Scientist: A tyrosine on a helix near the target's N terminus lies in the middle of this site, with a nanobody's loops around it. The target is an antitoxin Xre/MbcA/ParS-like toxin-binding domain-containing protein from Pseudomonadota.

Its sequence is: MTENFAVQYSKVLKRATQVLGSREAAERWMAAPALGLERRRPIDMLSNAEDLEVLETFLGRIEYGVYH

The starting nanobody is: DVQLVESGGGLVQAGGSLRLSCAASGFLNDDDPLQWGRQAPGKGREWVSFINQRGNLTAYASSVKGRFTISRDNAKNTLYLQMNNLKPEDTALYYCAKLTILSDDTILISWGQGTQVTVSS

Predicted starting complex, target first:
């Protein structure tokens, strides 16, 4: 369980860094409530599989918009 | 290359408070995020709280949110956990950990030895 948060944090941070361009931007994104996440912070969505799935889908939408 | 030593554990009555410290030797200020975890008797490890390198991004397990506060003092290379309104279910060995995130997605986790917290009813 402790490992799960660390693993998910690392995985999401890397994806967000690639999508947003820097670790600093990724950490700011993880700290910020987002309207598309029901005003939840990404960092608060790493502890269960349902929230992770929502979060990874949300990142995919950001990534698609960045490239198109 | 970093050593983590926890302190501040003890016996406390339910409703009480404790402040845990994690002293780091070595390169804490150059390191990745820090966290607190705990392991209750007969149970697996549970993540408790997280703080990033800058100290401006924190997160908590739902079981402790509103009661525990993580902080760090980078000048002292020390991580803290302020625990308020303690409950018997908070009884556990509390340990700090440093996360190192490598470019190939490998996570290296360095653990302290832990400090015992016992909350009596």
């Amino acid at each position: 369980m402790t490992e799960n948060f660390a693993v998910q944090y690392s995985k999401v941070l890397k994806r967000a860094t690639q999508v947003l361009g820097s670790r600093e931007a990724a950490e700011r994104w993880m700290a910020a409530p987002a309207l598309g996440l029901e005003r939840r912070r990404p960092i608060d969505m790493l502890s269960n599989a349902e929230d992770l799935e929502v979060l990874e889908t949300f990142l995919g939408r950001i990534e698609y918009g960045v490239y198109h | 290359d970093v050593q983590l030593v926890e302190s501040g554990g003890g016996l406390v009555q339910a409703g009480g408070s404790l402040r845990l410290s994690c002293a780091a030797s070595g390169f804490l200020n150059d390191d990745d995020p820090l966290q607190w975890g705990r392991q209750a008797p007969g149970k697996g490890r549970e993540w408790v709280s997280f703080i990033n390198q800058r100290g401006n991004l924190t997160a908590y397990a739902s079981s402790v949110k509103g009661r525990f506060t993580i902080s760090r003092d980078n000048a002292k290379n020390t991580l803290y956990l302020q625990m308020n309104n303690l409950k018997p279910e908070d009884t556990a060995l509390y340990y700090c950990a440093k996360l190192t995130i490598l470019s190939d997605d490998t996570i290296l986790i360095s653990w302290g030895q832990g400090t015992q917290v016992t909350v009596s009813s």

Colleague: Every structure and outcome here is a computed prediction, with no experimental test behind it. Numbering runs sequentially along each chain, not by an antibody scheme. Each step is compared with the parent, the best design so far.

Scientist: What does R to G at position 54 of the binder do? That CDR2 arginine forms a salt bridge with target E24.

Colleague: The variant ranks about level, so the parent stays. Glycine makes no lasting contact, which suggests that the bridge adds little, as is common for charge pairs exposed to water.

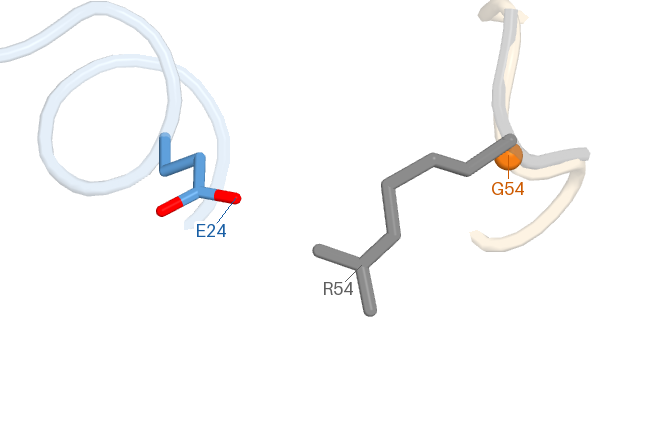
R to G at position 54 beside target E24, with the old side chain gray, the new one orange and the target blue. Here and below, any dashes link polar atoms that lie close in one sampled model; the text goes by what most predictions agree on, which may be fewer bonds.

Scientist: And R to S at position 54, with S to T at position 103? The CDR3 serine has no regular partner on the target.

Colleague: Again the ranking hardly moves, and neither is kept. Neither new residue settles against the target, and a backbone hydrogen bond between binder E46 and target T2 disappears along with the salt bridge. Both seem dispensable.

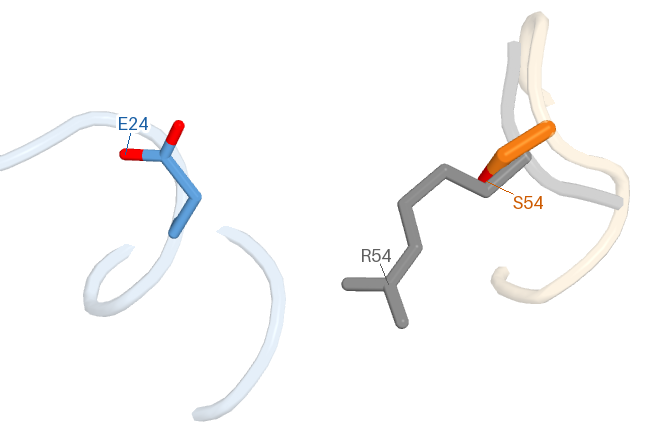
R to S at position 54, with target E24.

Scientist: Take A to R at position 59 with L to V at position 99. The alanine, in CDR2, touches target I43, and the leucine, in CDR3, touches target A6.

Colleague: It is roughly a tie, so the parent stands. The binder shifts, with R59 reaching target F5 and I43 and pairing with D44, and V99 meeting target A6 and V7. Binder D31 and Q35 also gain contacts, but framework E46 and W47 let go of target T2. The gains and losses may cancel.

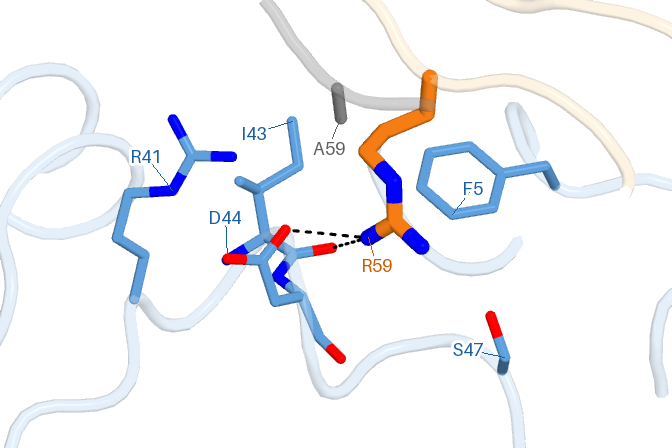
A to R at position 59, among target F5, R41, I43 and D44.

Scientist: In CDR3, I101 rests on target S10, and I107 on target V7 and S10. What about I to L at position 101 with I to P at position 107?

Colleague: That ranks alongside the parent and is not adopted. L101 touches target S10 and K11, while P107 touches only V7. Binder L57 and L99 gain some packing, but D105 loses some and backbone hydrogen bonds to target T2 go, so it looks like an even trade.

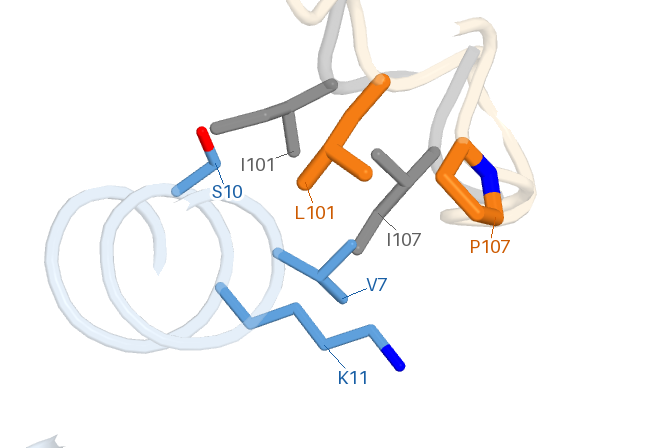
I to L at position 101 and I to P at position 107, with target V7, S10 and K11 and the old binder overlaid on the new pose.

Scientist: How does I to M at position 109 fare? This CDR3 isoleucine only grazes target A6.

Colleague: There is no real change in rank, and isoleucine stays. Methionine skims the same alanine, so its longer, more flexible chain apparently finds nothing extra to hold.

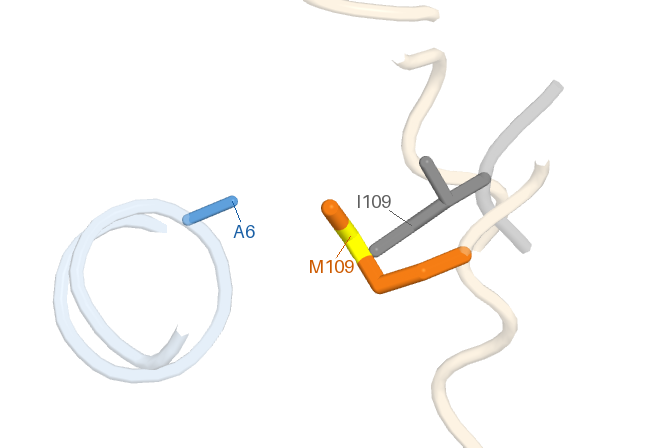
I to M at position 109, near target A6.

Scientist: F50 in CDR2 lies against target F5, Y9 and I43. Suppose F to S at position 50 comes with I to N at position 101, over target S10.

Colleague: The pair ranks lower and is dropped. No reliable binding pose emerges. Both substitutions replace a hydrophobic side chain with a polar one, which probably costs packing, but I cannot divide the blame.

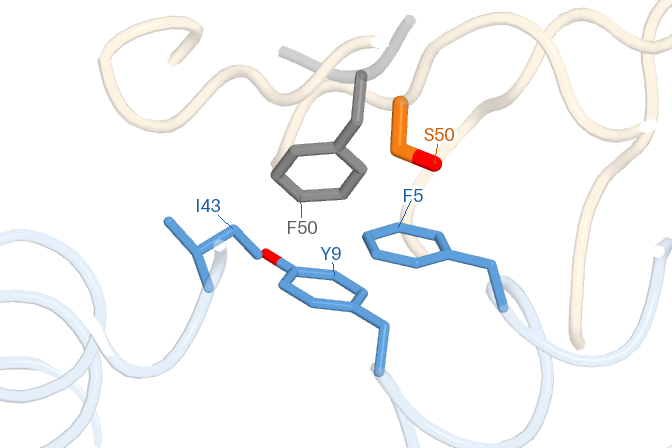
F to S at position 50, with target F5, Y9 and I43.

Scientist: What about T to I at position 58? That CDR2 threonine has a backbone hydrogen bond with target R41.

Colleague: This one ranks higher and becomes the parent. The hydrogen bond persists, and elsewhere binder L99 now reaches target Y9. The isoleucine side chain gains no partner, so its contacts do not explain the result. It may influence how CDR2 sits.

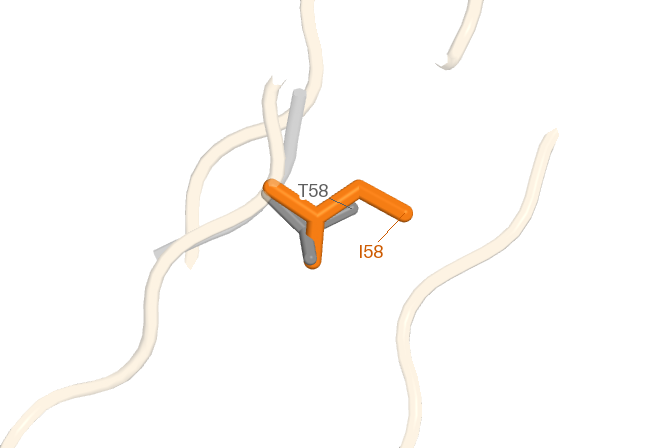
T to I at position 58, with no target residue near enough to draw.

Scientist: Its neighbour L57 nestles among target Y9, E27, M30, A31 and I43. What follows from L to R at position 57 plus I to Y at position 101, beside target S10?

Colleague: The design ranks far lower, and both are discarded. The nanobody cannot be placed with confidence. A charge in that largely hydrophobic pocket is a plausible cause, although the tyrosine may contribute.

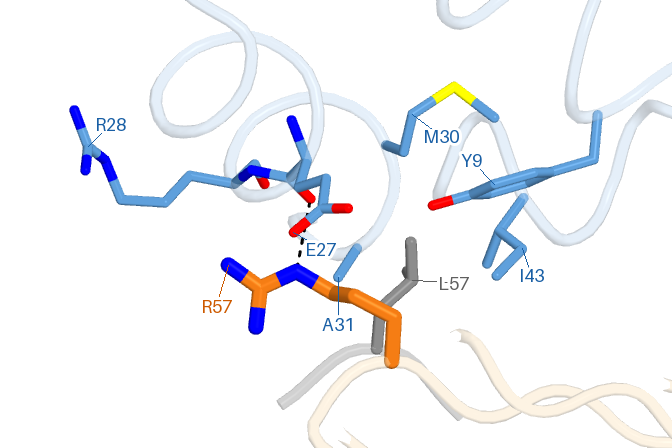
L to R at position 57, among target Y9, E27, M30, A31 and I43.

Scientist: Consider A to M at position 59 and I to H at position 101, where the old residues touch target I43 and S10 respectively.

Colleague: That also ranks much lower, leaving the parent in place. The pose is too uncertain to read. Methionine might fit poorly, or histidine might be too polar. Size alone is a weak explanation, since arginine at position 59 is tolerated in another pairing.

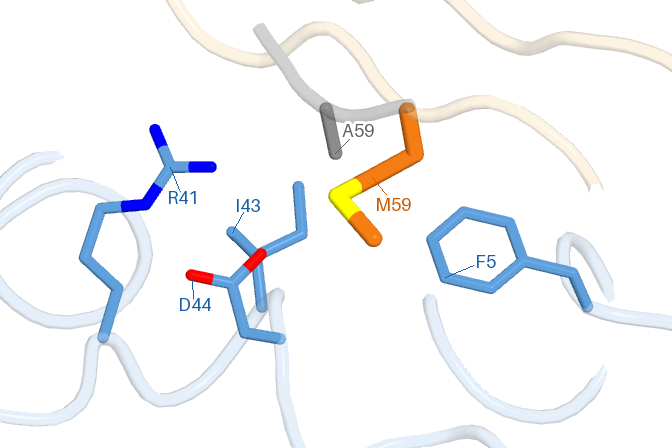
A to M at position 59, with target F5, R41, I43 and D44.

Scientist: How about P to G at position 33 with I to P at position 107? The CDR1 proline just brushes target Y9 and R23, and the isoleucine covers target V7 and S10.

Colleague: Together they rank higher, and both pass into the parent. G33 has no persistent contact, while P107 lies on target A6, V7 and S10. Binder I101 gains target Y9, and binder I109 closes onto A6. Glycine may make room while proline steadies CDR3, but neither is tested alone.

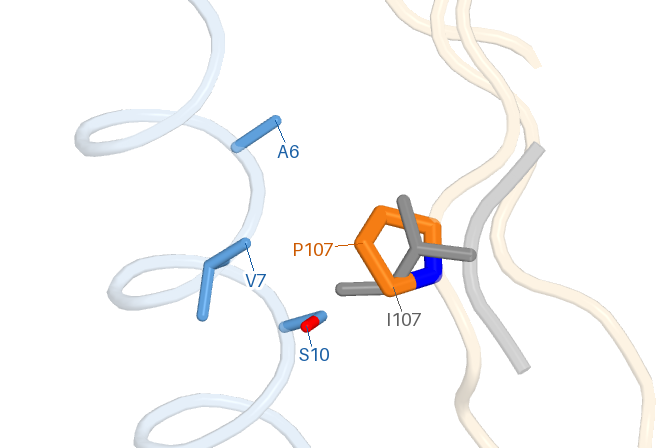
I to P at position 107, with target A6, V7 and S10.

Scientist: Now I101 touches target Y9 and S10, and D105 in CDR3 leans on target K14 and forms a salt bridge with it. What do I to F at position 101 and D to E at position 105 give?

Colleague: They give much the same rank and are not retained. Phenylalanine keeps both partners, so a ring seems to fit. Glutamate loses K14 and only grazes target S10, suggesting that this salt bridge is also worth little.

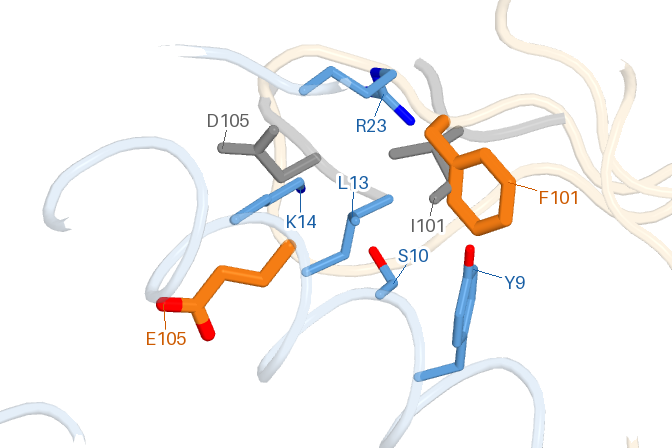
I to F at position 101 and D to E at position 105, with target Y9, S10 and K14.

Scientist: And L to F at position 57 alone, where the leucine sits between target Y9, E27, M30, A31 and I43?

Colleague: It ranks far lower, so leucine remains. There is no trustworthy pose to inspect, but this step isolates the position. Phenylalanine is hydrophobic too, so the likely problem is shape: a broad, rigid ring in a pocket that suits a smaller, branched side chain.

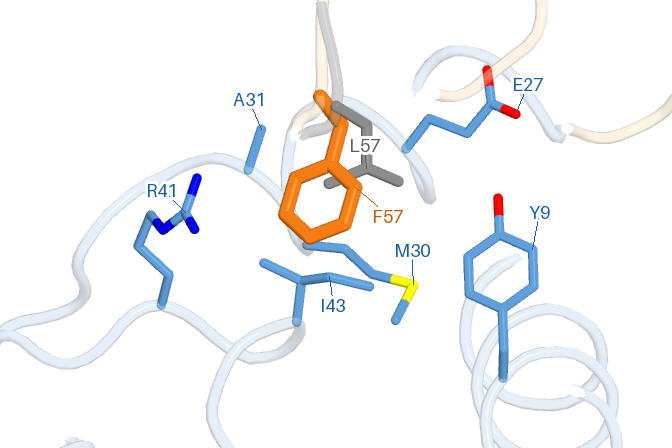
L to F at position 57, overlaid on the parent's pose among target Y9, E27, M30, A31 and I43.

Scientist: What happens with F to G at position 50 and L to I at position 99? F50 contacts target F5 and Y9, and L99 contacts target A6 and Y9.

Colleague: The ranking falls a long way, and neither carries forward. The prediction finds no convincing placement. Removing the ring probably uncovers the target's two aromatics, consistent with the step that puts serine there, though isoleucine's different branching could also hurt.

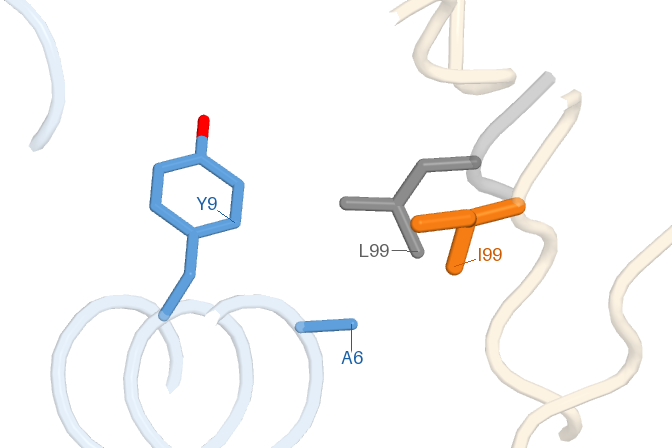
L to I at position 99, overlaid on the parent's pose beside target A6 and Y9.

Scientist: What does I to L at position 101 do by itself, given that the isoleucine touches target Y9 and S10?

Colleague: It ranks lower and is set aside. Leucine keeps S10 but loses Y9. Binder D105 also loses its salt bridge, and binder I109 and W111 come away from target E3 and T2. In this parent, moving the branch point seems to unsettle the surrounding loop.

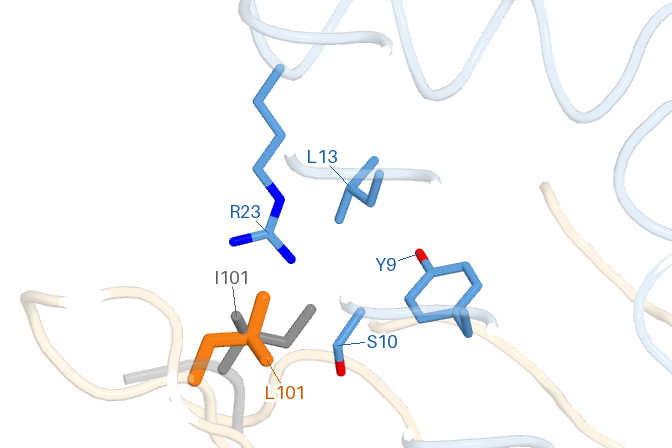
I to L at position 101, with target Y9, S10, L13 and R23.

Scientist: Then take D to W at position 105, replacing the aspartate that pairs with target K14.

Colleague: The variant ranks higher and is the new parent. Tryptophan stretches across target L13, K14 and T17 and makes a backbone hydrogen bond with S10, while binder I101 adds target R23. Covering this stretch of helix, including the lysine's hydrocarbon stem, probably offers more than pairing with its charge.

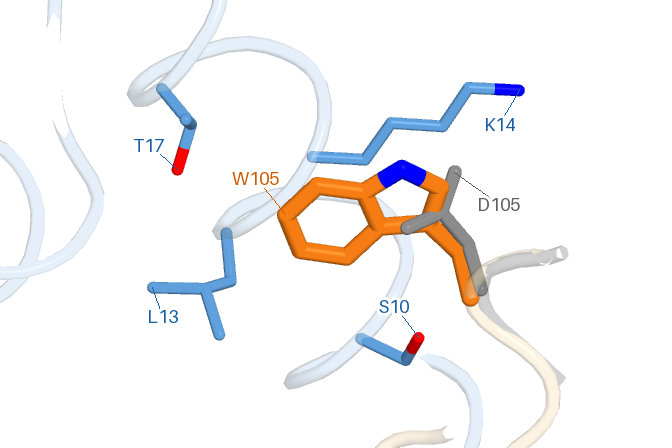
D to W at position 105, with target S10, L13, K14 and T17.

Scientist: How do L to K at position 57 and L to F at position 99 compare? The first leucine occupies the pocket by target M30, and the second sits on target A6 and Y9.

Colleague: They rank far lower, and the parent keeps both leucines. The binding geometry is left unresolved. Burying lysine's charge would be costly, and the other replacements of L57 also fare badly, but crowding at position 99 remains possible.

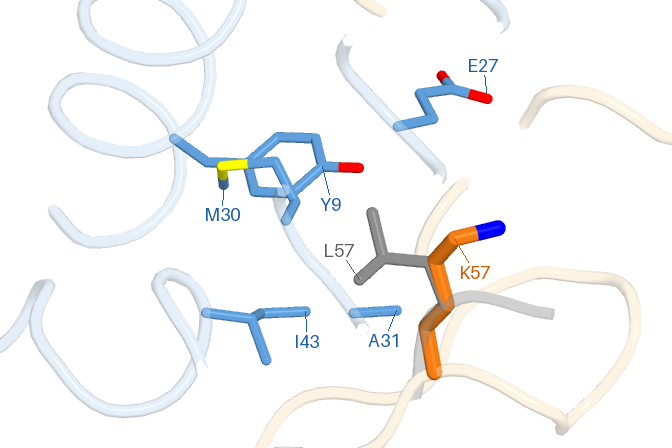
L to K at position 57, among target Y9, E27, M30, A31 and I43.

Scientist: In this parent, D31 of CDR1 rests against target R23 and has a backbone hydrogen bond with it. What about D to K at position 31?

Colleague: The rank is essentially unchanged, so aspartate stays. Lysine keeps the hydrogen bond and loses the packing. Since reversing the charge makes so little difference, attraction to the arginine is probably minor.

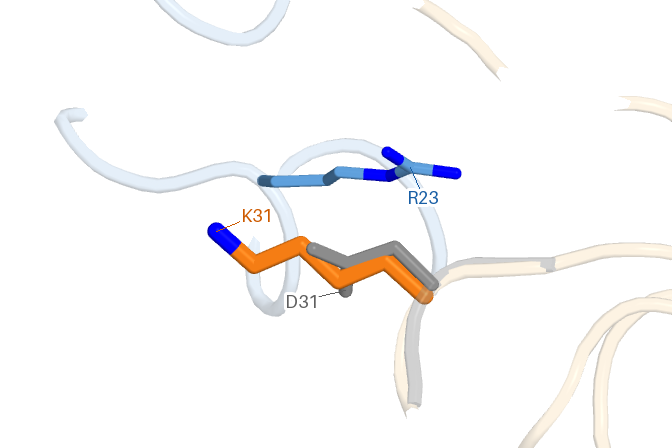
D to K at position 31, beside target R23.

Scientist: With W105 present, binder I101 touches target Y9, S10 and R23. How does I to L at position 101 do here?

Colleague: This time it ranks about even, though it is not taken up. Leucine loses R23 but holds both Y9 and S10. The tryptophan may steady CDR3 enough to absorb a substitution that the previous parent does not.

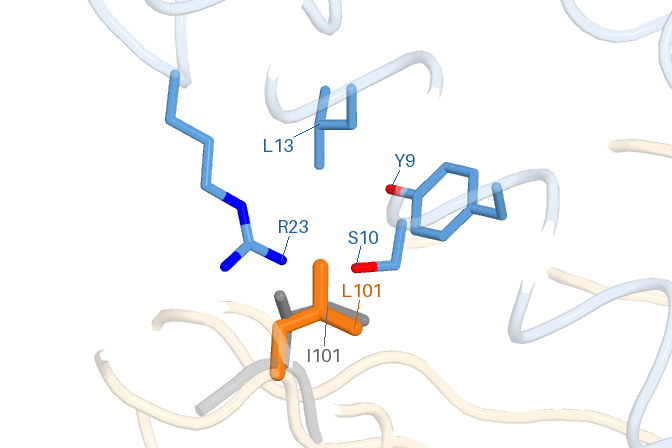
I to L at position 101, near target Y9, S10, L13 and R23.

Scientist: And D to N at position 31, again at the aspartate lying against target R23?

Colleague: It ranks on a par with the parent, which is retained. Asparagine makes a hydrogen bond to R23 in place of the earlier contacts. Negative, positive and neutral side chains all seem acceptable here.

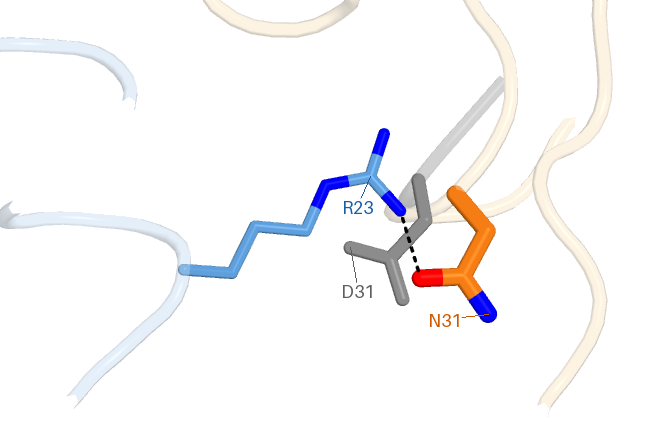
D to N at position 31, with target R23.

Scientist: Which design comes out on top?

Colleague: It carries P to G at position 33, T to I at position 58, D to W at position 105 and I to P at position 107. It ranks far higher than the start, and its interface is predicted with confidence.

Its sequence is: DVQLVESGGGLVQAGGSLRLSCAASGFLNDDDGLQWGRQAPGKGREWVSFINQRGNLIAYASSVKGRFTISRDNAKNTLYLQMNNLKPEDTALYYCAKLTILSDWTPLISWGQGTQVTVSS

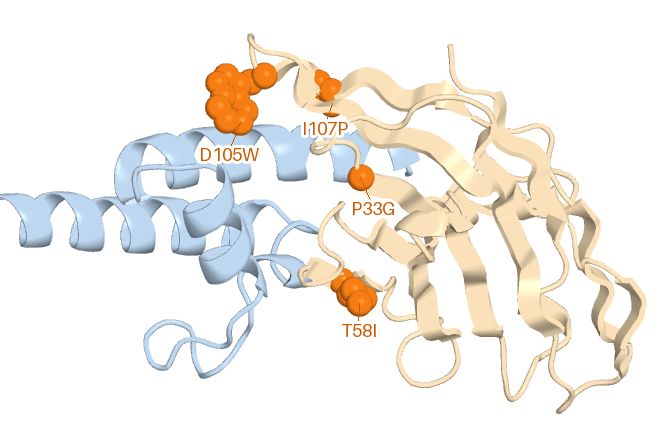
The whole final complex, with the target pale blue, the binder pale orange and side chains that differ from the start as orange spheres.

Scientist: So what does this target want from a binder?

Colleague: The predictions favor closely fitted hydrophobic cover around target Y9, supplied by binder F50, L57, L99 and I101. Leucine at position 57 is the clearest preference, while the evidence for a ring at 50 comes only from paired substitutions. Position 101 accepts leucine or phenylalanine in some settings. Farther along the target helix, they favor tryptophan at binder position 105 over a salt bridge. Isoleucine at 58 helps for unclear reasons, and glycine at 33 and proline at 107 help as a pair.

Charge at binder positions 31 and 54 appears to matter little. The predictions argue against a bulky ring at 57 and, less directly, against a positive charge there, a small residue at 50 or a polar one at 101.